Designing a nanobody against a cyclic nucleotide-binding protein from Hypericibacter

A protein surface that mixes oily and charged groups poses two problems at once. A binder has to shield the nonpolar side chains from water, yet any charge it buries along the way needs a new partner. The site considered here, on a cyclic nucleotide-binding protein from Hypericibacter (possibly one domain of it), is such a mixture, and the binder is a nanobody of 119 residues. All structures and effects described are computed, and none has been confirmed by experiment.

Target sequence: MSINQEVELLRRIPMFSKIDPAKLRLLAFASERVTFPAGEILFHQGDPADAAYLIIDGSVSITVELASGPLLVAKVGKDQIVGEIGIICDVPRTATVTAEQQTVTLKITRDLFFQMINDFPVMGVEIMRVLAHRLEHTTAQLRNCQQRLNQLEHA

Starting nanobody: QVKLQESGGGLVQPGESLTLSCAVSVRPDRIKLMGWYRQAPGKQREMVASILRDGRTKYLDSVKGRFTVSRDNTKNTVKLQMNSLKPEDTAIYYCNALALENDDLPDYWGQGTQVTVSS

Predicted complex (target, then binder):
């Protein structure tokens, strides 16, 4: 509802959590509030990645199309973001996202996202740090899984 | 140095109109967002209306349809047209600007102008 509430939501998302409040106020103000009724699709797998959606209220399901039919990959709700990787990586949507209930979002367009980074390069550095940490964490998990597979093969 | 100067406040009767104006002294900085906030006694400051350089606006729900914000980018002025004023609109109204300065976005505030709507 209020701009202050939208700033507080942005601060709870890791990629924006260390960004200065005035910059978040500009980002929130330039963003669009979009509401999706229950069952409405936010975007389809294969669509161009033109925006990310921050969930203010409600929840969405993430599904991918397999030969065996649609597969539910995840459910995400309040204070979570969907679609951000596609705009950062410039790749098509890798999944279909559907509102499970009435879902209120803050839509951050691709252009707005990169405008903020162009105007505020230090903001881009903070986002890169968050992504590097995610990569480090995922790499460690992969190493652990590989070790467990090796142990099972030698058992 | 950026200075903001408000004008146009005063005492009015319910249903009357006022126009607030704010002149912004600008350096080579670019102003991204201009607007109006208000603070009534005992309450927190709240955004009333703001406007981006490209003309997009957002309003507090309780003032939609009654208040109109506009900006003149050539004079660096922002105006708030306040119609159908109500006693609950009584507050100090502050001009605000977010200005791009290198990799920073400093937040500039005016000194405020009193708007009083008699009950």
């Amino acid at each position: 509802m209020s701009i202050n509430q939208e700033v507080e939501l942005l601060r709870r998302i890791p990629m924006f959590s260390k960004i200065d409040p005035a910059k978040l106020r500009l980002l929130a103000f330039a963003s669009e509030r979009v509401t999706f009724p229950a069952g409405e699709i936010l975007f389809h797998q294969g669509d161009p990645a033109d925006a990310a959606y921050l969930i203010i209220d409600g929840s969405v399901s993430i599904t991918v199309e397999l030969a065996s039919g649609p597969l539910l990959v995840a459910k995400v709700g309040k204070d979570q973001i969907v679609g951000e990787i596609g705009i950062i990586c410039d790749v098509p949507r890798t999944a279909t996202v559907t509102a499970e209930q009435q879902t209120v979002t803050l839509k951050i367009t691709r252009d707005l996202f990169f405008q903020m980074i162009n105007d505020f390069p230090v903001m881009g550095v903070e986002i890169m740090r968050v992504l590097a940490h995610r990569l480090e964490h995922t790499t460690a998990q992969l190493r652990n899984c590989q070790q467990r597979l090796n142990q099972l093969e030698h058992a | 140095q950026v200075k903001l100067q408000e004008s146009g406040g005063g005492l009015v009767q319910p249903g009357e109109s006022l126009t607030l104006s704010c002149a912004v002294s600008v350096r080579p900085d670019r102003i991204k967002l201009m607007g109006w906030y208000r603070q009534a006694p005992g309450k927190q400051r709240e955004m009333v209306a703001s406007i981006l350089r490209d003309g997009r606006t957002k309003y507090l729900d309780s003032v939609k349809g009654r208040f109109t914000v506009s900006r003149d980018n050539t004079k660096n002025t922002v105006k708030l047209q306040m119609n159908s004023l109500k006693p609950e609109d009584t507050a100090i109204y502050y001009c605000n600007a977010l200005a791009l300065e290198n990799d920073d976005l400093p937040d500039y505030w005016g000194q405020g102008t009193q708007v009083t709507v008699s009950s």

Numbering is sequential along each chain and follows no antibody scheme. The site is mostly helical. One stretch of the target presents A22, K23, R25, L26, F29 and A30, and another presents D119, F120 and P121. Every substitution is in the nanobody, and each mutant is made from and compared with the baseline, the best design so far.

1. D103Y is favored by the calculation. In CDR3, the binder's D103 lies against target F120, P121 and V122, with hydrogen bonds to K23 and the V122 backbone. Tyrosine keeps only the contact with P121, while the binder's neighboring D104 gains a salt bridge to target K23. An aromatic ring may suit proline better than a carboxylate does, and the new ion pair may also help. D103Y joins the baseline.

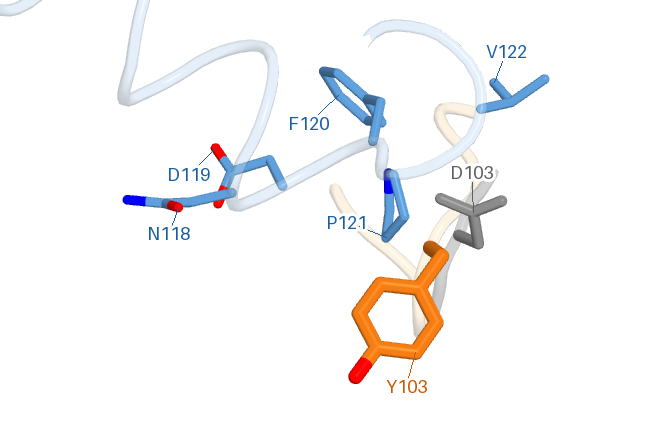
D103Y beside target N118 through V122, with the old side chain in gray, the new one in orange and target residues in blue. Throughout, dashed lines are the polar contacts of just the one model drawn; a bond that most other predictions lack is treated as absent in the text.

2. With L98D/L100I/L105F, predicted affinity falls sharply. These CDR3 leucines cover much of the site: L98 touches target A22, R25 and L26, L100 touches D119 and F120, and L105 touches K23, L26 and F120. The mutant cannot be placed reliably on the target. Putting a charge against nonpolar surface at 98 is a plausible cause, but the three effects cannot be separated. The baseline stays.

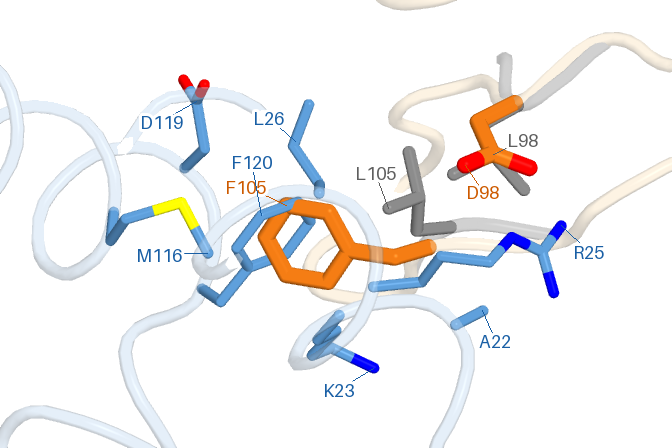
L98D and L105F laid onto the earlier design's pose, near target A22, K23, R25, L26 and F120.

3. L52I is less likely to bind, by the model. The CDR2 leucine rests on target F29 and A30, and isoleucine keeps both and adds L26. The contacts therefore do not explain the loss, although branching closer to the backbone may make for a poorer fit. Leucine is retained.

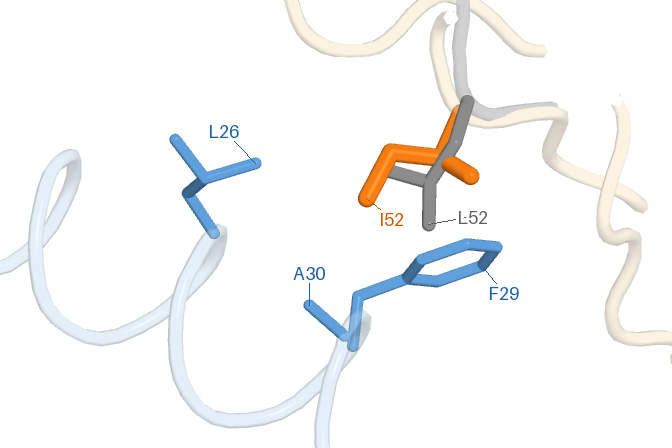
L52I with target L26, F29 and A30.

4. T57A/L98D/L105P is strongly disfavored by the calculation and is dropped. The binder's T57, in CDR2, only grazes target F29, whereas L98 and L105 both cover target L26. No dependable complex emerges. Aspartate and proline each remove a leucine's packing surface, and proline also constrains the loop. L98D has now appeared in two heavy losses, though never alone.

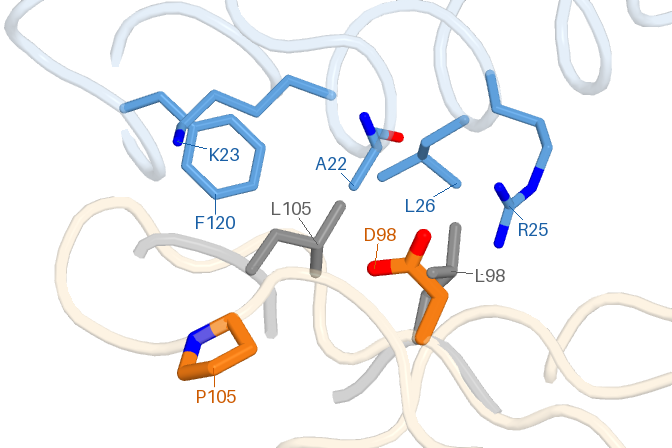
L98D and L105P laid onto the earlier design's pose, near target A22, K23, R25, L26 and F120.

5. R56N/N96Y/D104T is expected to reduce affinity greatly. In the baseline, R56 of CDR2 hydrogen-bonds to the target's A30 backbone. In CDR3, N96 hydrogen-bonds to target R25, and D104 pairs with target K23 while sitting near the like charge of D20. The mutant's position is too uncertain to read contacts from. Disturbing three polar links together may be too costly, and the baseline stands.

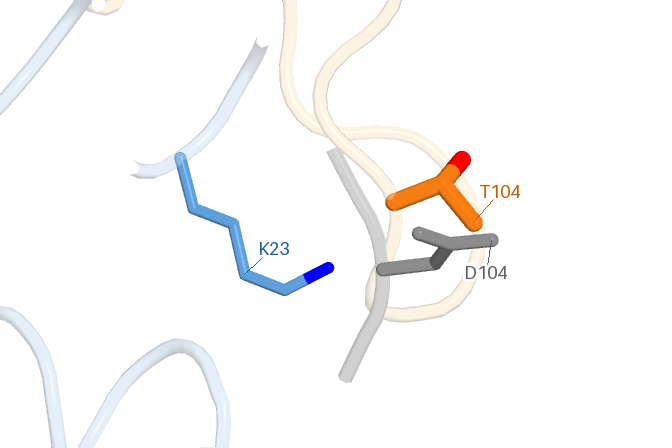
D104T with target K23.

6. K58R leaves predicted affinity about level. The CDR2 lysine lies on target F29 and hydrogen-bonds to the backbone of A28, F29 and S31. Arginine keeps the packing and the A28 bond and reaches target E6 for a salt bridge, while the binder's M47 and R56 pick up contacts with target F29 and A30, respectively. The gains may simply offset the lost hydrogen bonds. Lysine stays for now.

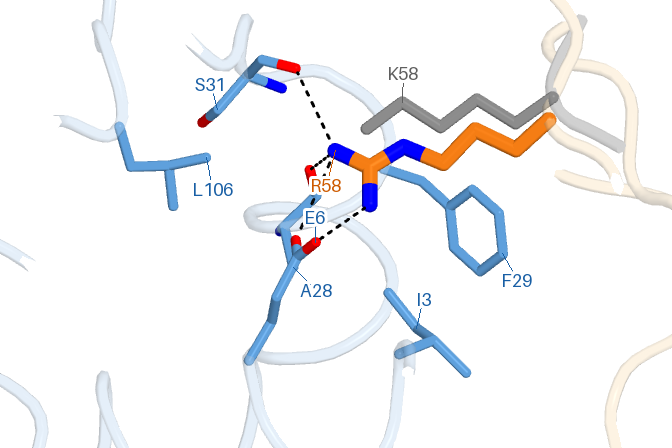
K58R with target I3, E6, A28, F29 and S31.

7. I31V makes no appreciable difference to the calculation. Neither side chain at this CDR1 position touches the target consistently, so removing one carbon probably leaves the interface undisturbed. The baseline keeps isoleucine.

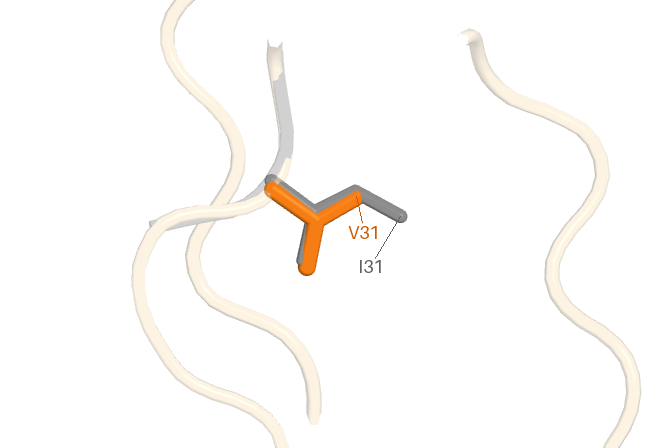
I31V, with no target residue close enough to be drawn.

8. L52K is far less likely to bind, by the model. The leucine that covers target F29 and A30 becomes a flexible, charged side chain, and no reliable binding orientation is found. Taken with L52I, this suggests that the position needs both nonpolar character and a particular shape. L52 remains.

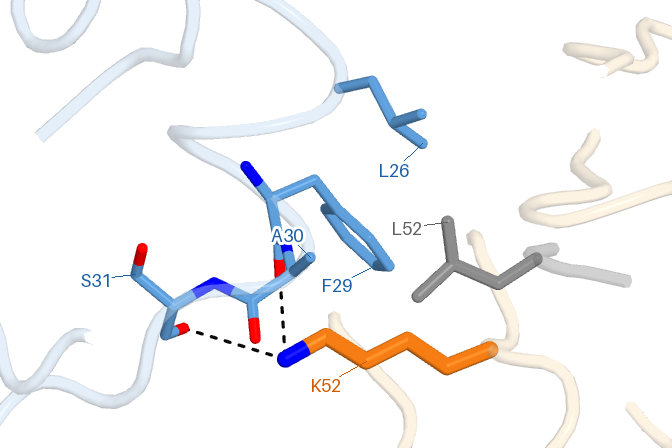
L52K with target L26, F29, A30 and S31.

9. Predicted affinity falls with L33Y/S50V/D107E. In CDR1, tyrosine keeps L33's contact with target F29, adds L26 and hydrogen-bonds to R25. V50 in CDR2 still touches F29, and E107 in CDR3 preserves the salt bridge to R25. Elsewhere, however, the binder's N96 loses its bond to R25, and L98 loses R25 and L26. The larger tyrosine may displace these neighbors, though its effect is not isolated. None of the three is kept.

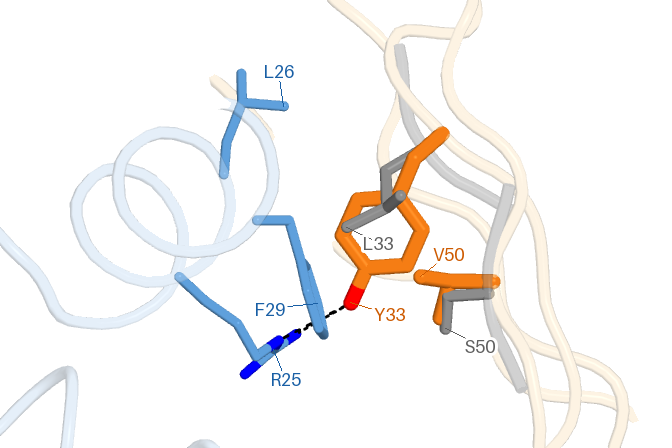
L33Y and S50V with target R25, L26 and F29.

10. The calculation disfavors K32Y/R56K/K58R. In CDR1, tyrosine trades K32's salt bridge with target D119 for a hydrogen bond, keeps L26 and packs against D119 and F120, while the binder's L100 loses D119. K56 bonds to the target backbone at F29 and S31 instead of A30. R58 stays on F29 and swaps lysine's backbone bonds for one to target M1 and a salt bridge to E6, but approaches the positive target R33. No single exchange clearly explains the loss, and the baseline holds.

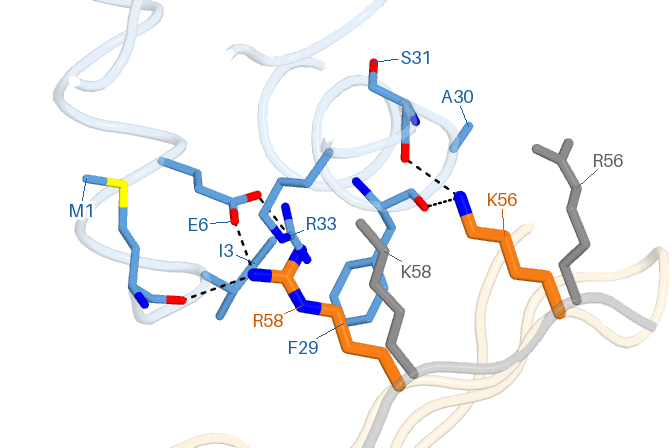
R56K and K58R with target M1, E6, F29, A30, S31 and R33.

11. M34A/R53K/K58R is expected to enhance affinity. Binder positions 34 (CDR1) and 53 (CDR2) have no lasting target contact before or after. R58 again bonds to target M1 and E6 and lies on F29 near R33, and the framework's M47 gains a contact with F29. K58R alone was neutral, so the other substitutions may act indirectly, perhaps on loop shape, but the contacts do not settle this. All three enter the baseline.

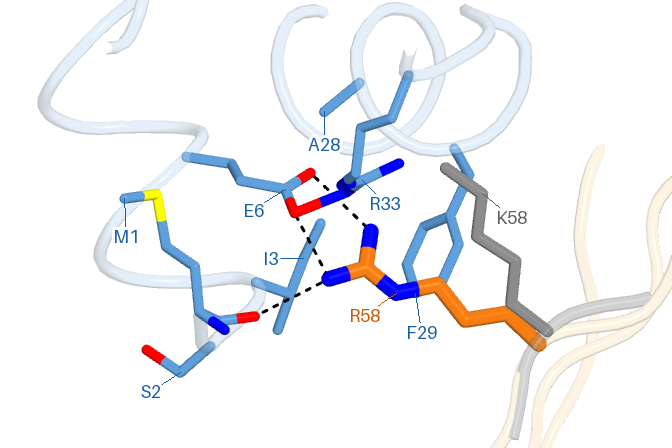
K58R with target M1, E6, A28, F29 and R33.

12. K32Y/R56K/L100Y is about as likely to bind as the new baseline, by the model. Y32 again replaces the salt bridge to target D119 with a hydrogen bond and wider packing. K56 gives up target A30 for the S31 backbone. Y100 keeps leucine's contacts with target D119 and F120 and adds a bond to the D119 backbone. Since this mutant also carries all three substitutions of mutant 10, their cost seems to depend on context. It is not adopted.

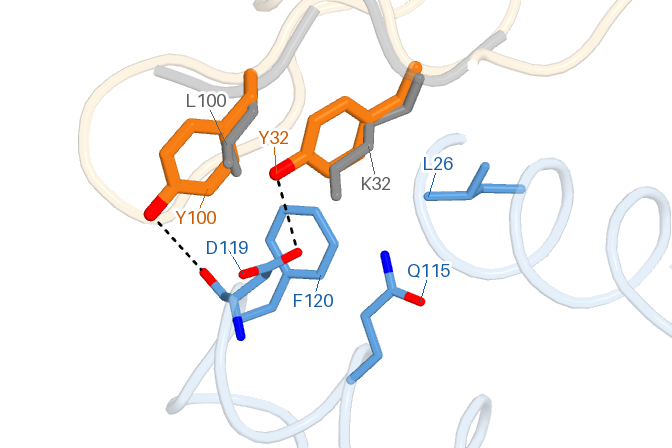
K32Y and L100Y with target L26, Q115, D119 and F120.

13. L100Y alone has little effect on predicted affinity. Tyrosine again covers target D119 and F120 and bonds to the D119 backbone. There appears to be room for a ring here, but a new hydrogen bond may gain little when it replaces one to water. Leucine stays.

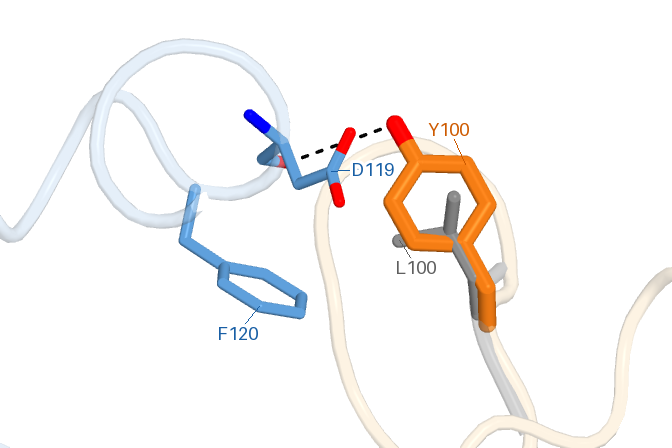
L100Y with target D119 and F120.

14. L105Y brings a steep fall in predicted affinity. Leucine sits among target K23, L26 and F120, whereas tyrosine leaves K23 and L26 and lies against D119 and F120. The binder's L98 loses target R25 and its L100 loses F120, though D107 gains A22. The ring probably fits poorly and unsettles the loop. A need for leucine's shape would also fit the losses in mutants carrying L105F and L105P. L105 is retained.

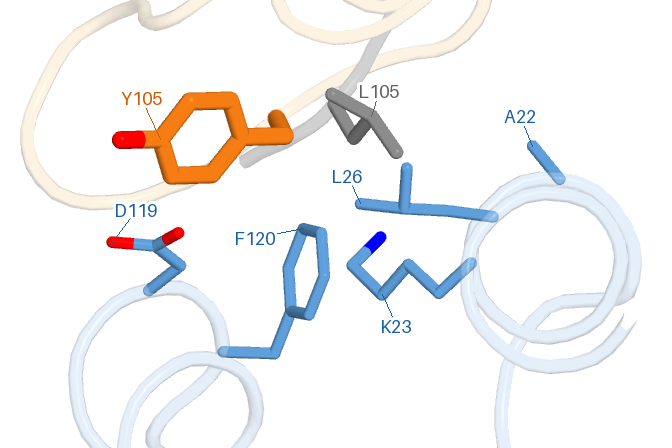
L105Y with target A22, K23, L26, D119 and F120.

15. K32Y/L100Y/N102D is neither favored nor disfavored by the calculation. Both tyrosines pack against target D119 and F120 and hydrogen-bond to D119 as before, at the expense of K32's salt bridge. In CDR3, N102 only brushes target D119, and aspartate makes no regular contact. This edge of the site seems tolerant, and the baseline is unchanged.

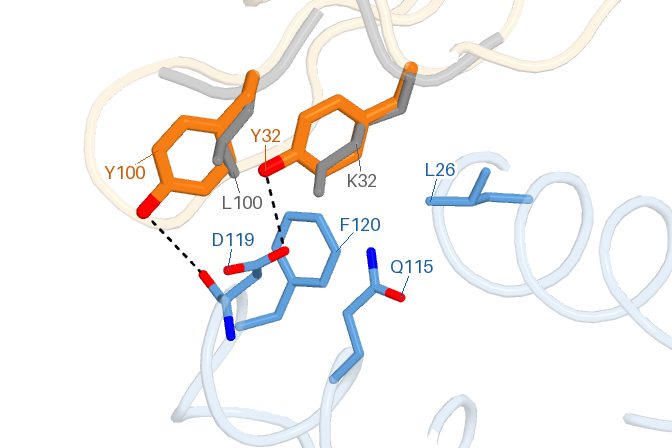
K32Y and L100Y with target L26, Q115, D119 and F120.

16. Y103H is expected to leave affinity much the same. Histidine preserves tyrosine's contact with target P121 and adds a hydrogen bond to the D119 backbone. Either flat ring seems able to cover the proline, consistent with the earlier gain over aspartate. Tyrosine is kept.

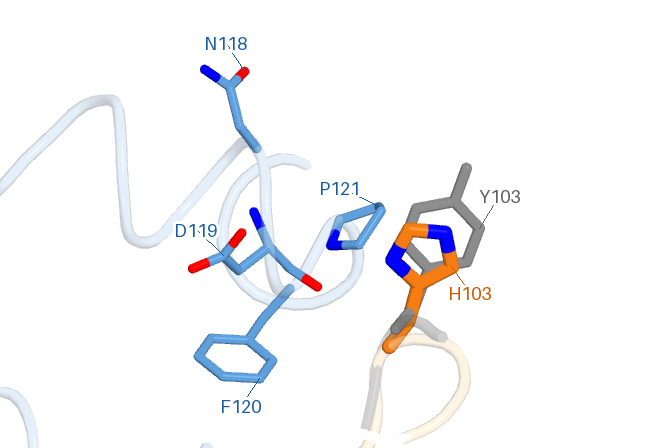
Y103H with target N118, D119, F120 and P121.

17. L33E makes binding much less likely, by the model. In the baseline, the binder's L33 packs against target L26 and F29, and with glutamate there is no trustworthy complex to inspect. Although target R25 is nearby, a carboxylate probably pays heavily for leaving water to face this oily patch. The substitution is discarded.

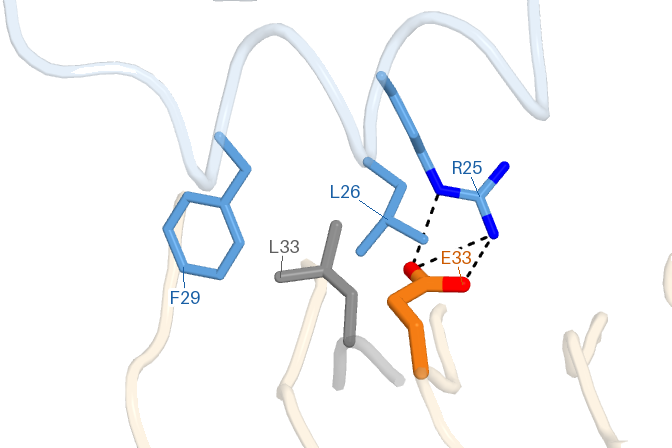
L33E with target R25, L26 and F29.

The best design overall is mutant 11, which carries M34A/R53K/K58R/D103Y relative to the starting nanobody. The calculation favors it over the start by a wide margin, and its interface is predicted with confidence.

Final nanobody: QVKLQESGGGLVQPGESLTLSCAVSVRPDRIKLAGWYRQAPGKQREMVASILKDGRTRYLDSVKGRFTVSRDNTKNTVKLQMNSLKPEDTAIYYCNALALENYDLPDYWGQGTQVTVSS

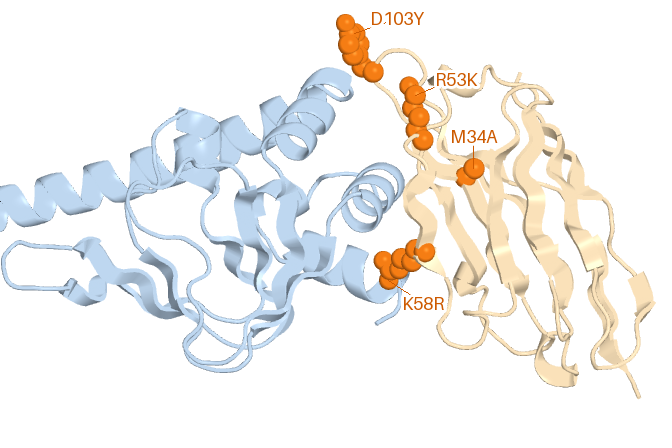
The whole final complex, with the target in pale blue, the binder in pale orange and side chains that differ from the start as orange spheres.

For this target, the predictions favor a binder that covers L26, F29 and F120 with well-fitted nonpolar side chains. Leucines at binder positions 33, 52 and 105 have the clearest support, with L98 supported only by combined substitutions. Around them, the favored design meets target R25 with Y37, N96 and D107, target K23 with D104, and target E6 with R58, although these links are not individually shown to be essential. Tyrosine or histidine at binder position 103 suits target P121. There is more freedom near target D119, where the binder can offer leucine or tyrosine at 100 and, in some combinations, tyrosine in place of lysine at 32. The predictions argue against glutamate at 33, lysine or isoleucine at 52, a bulky ring at 105 and probably aspartate at 98, and they give little reward to extra contacts that come without a better fit.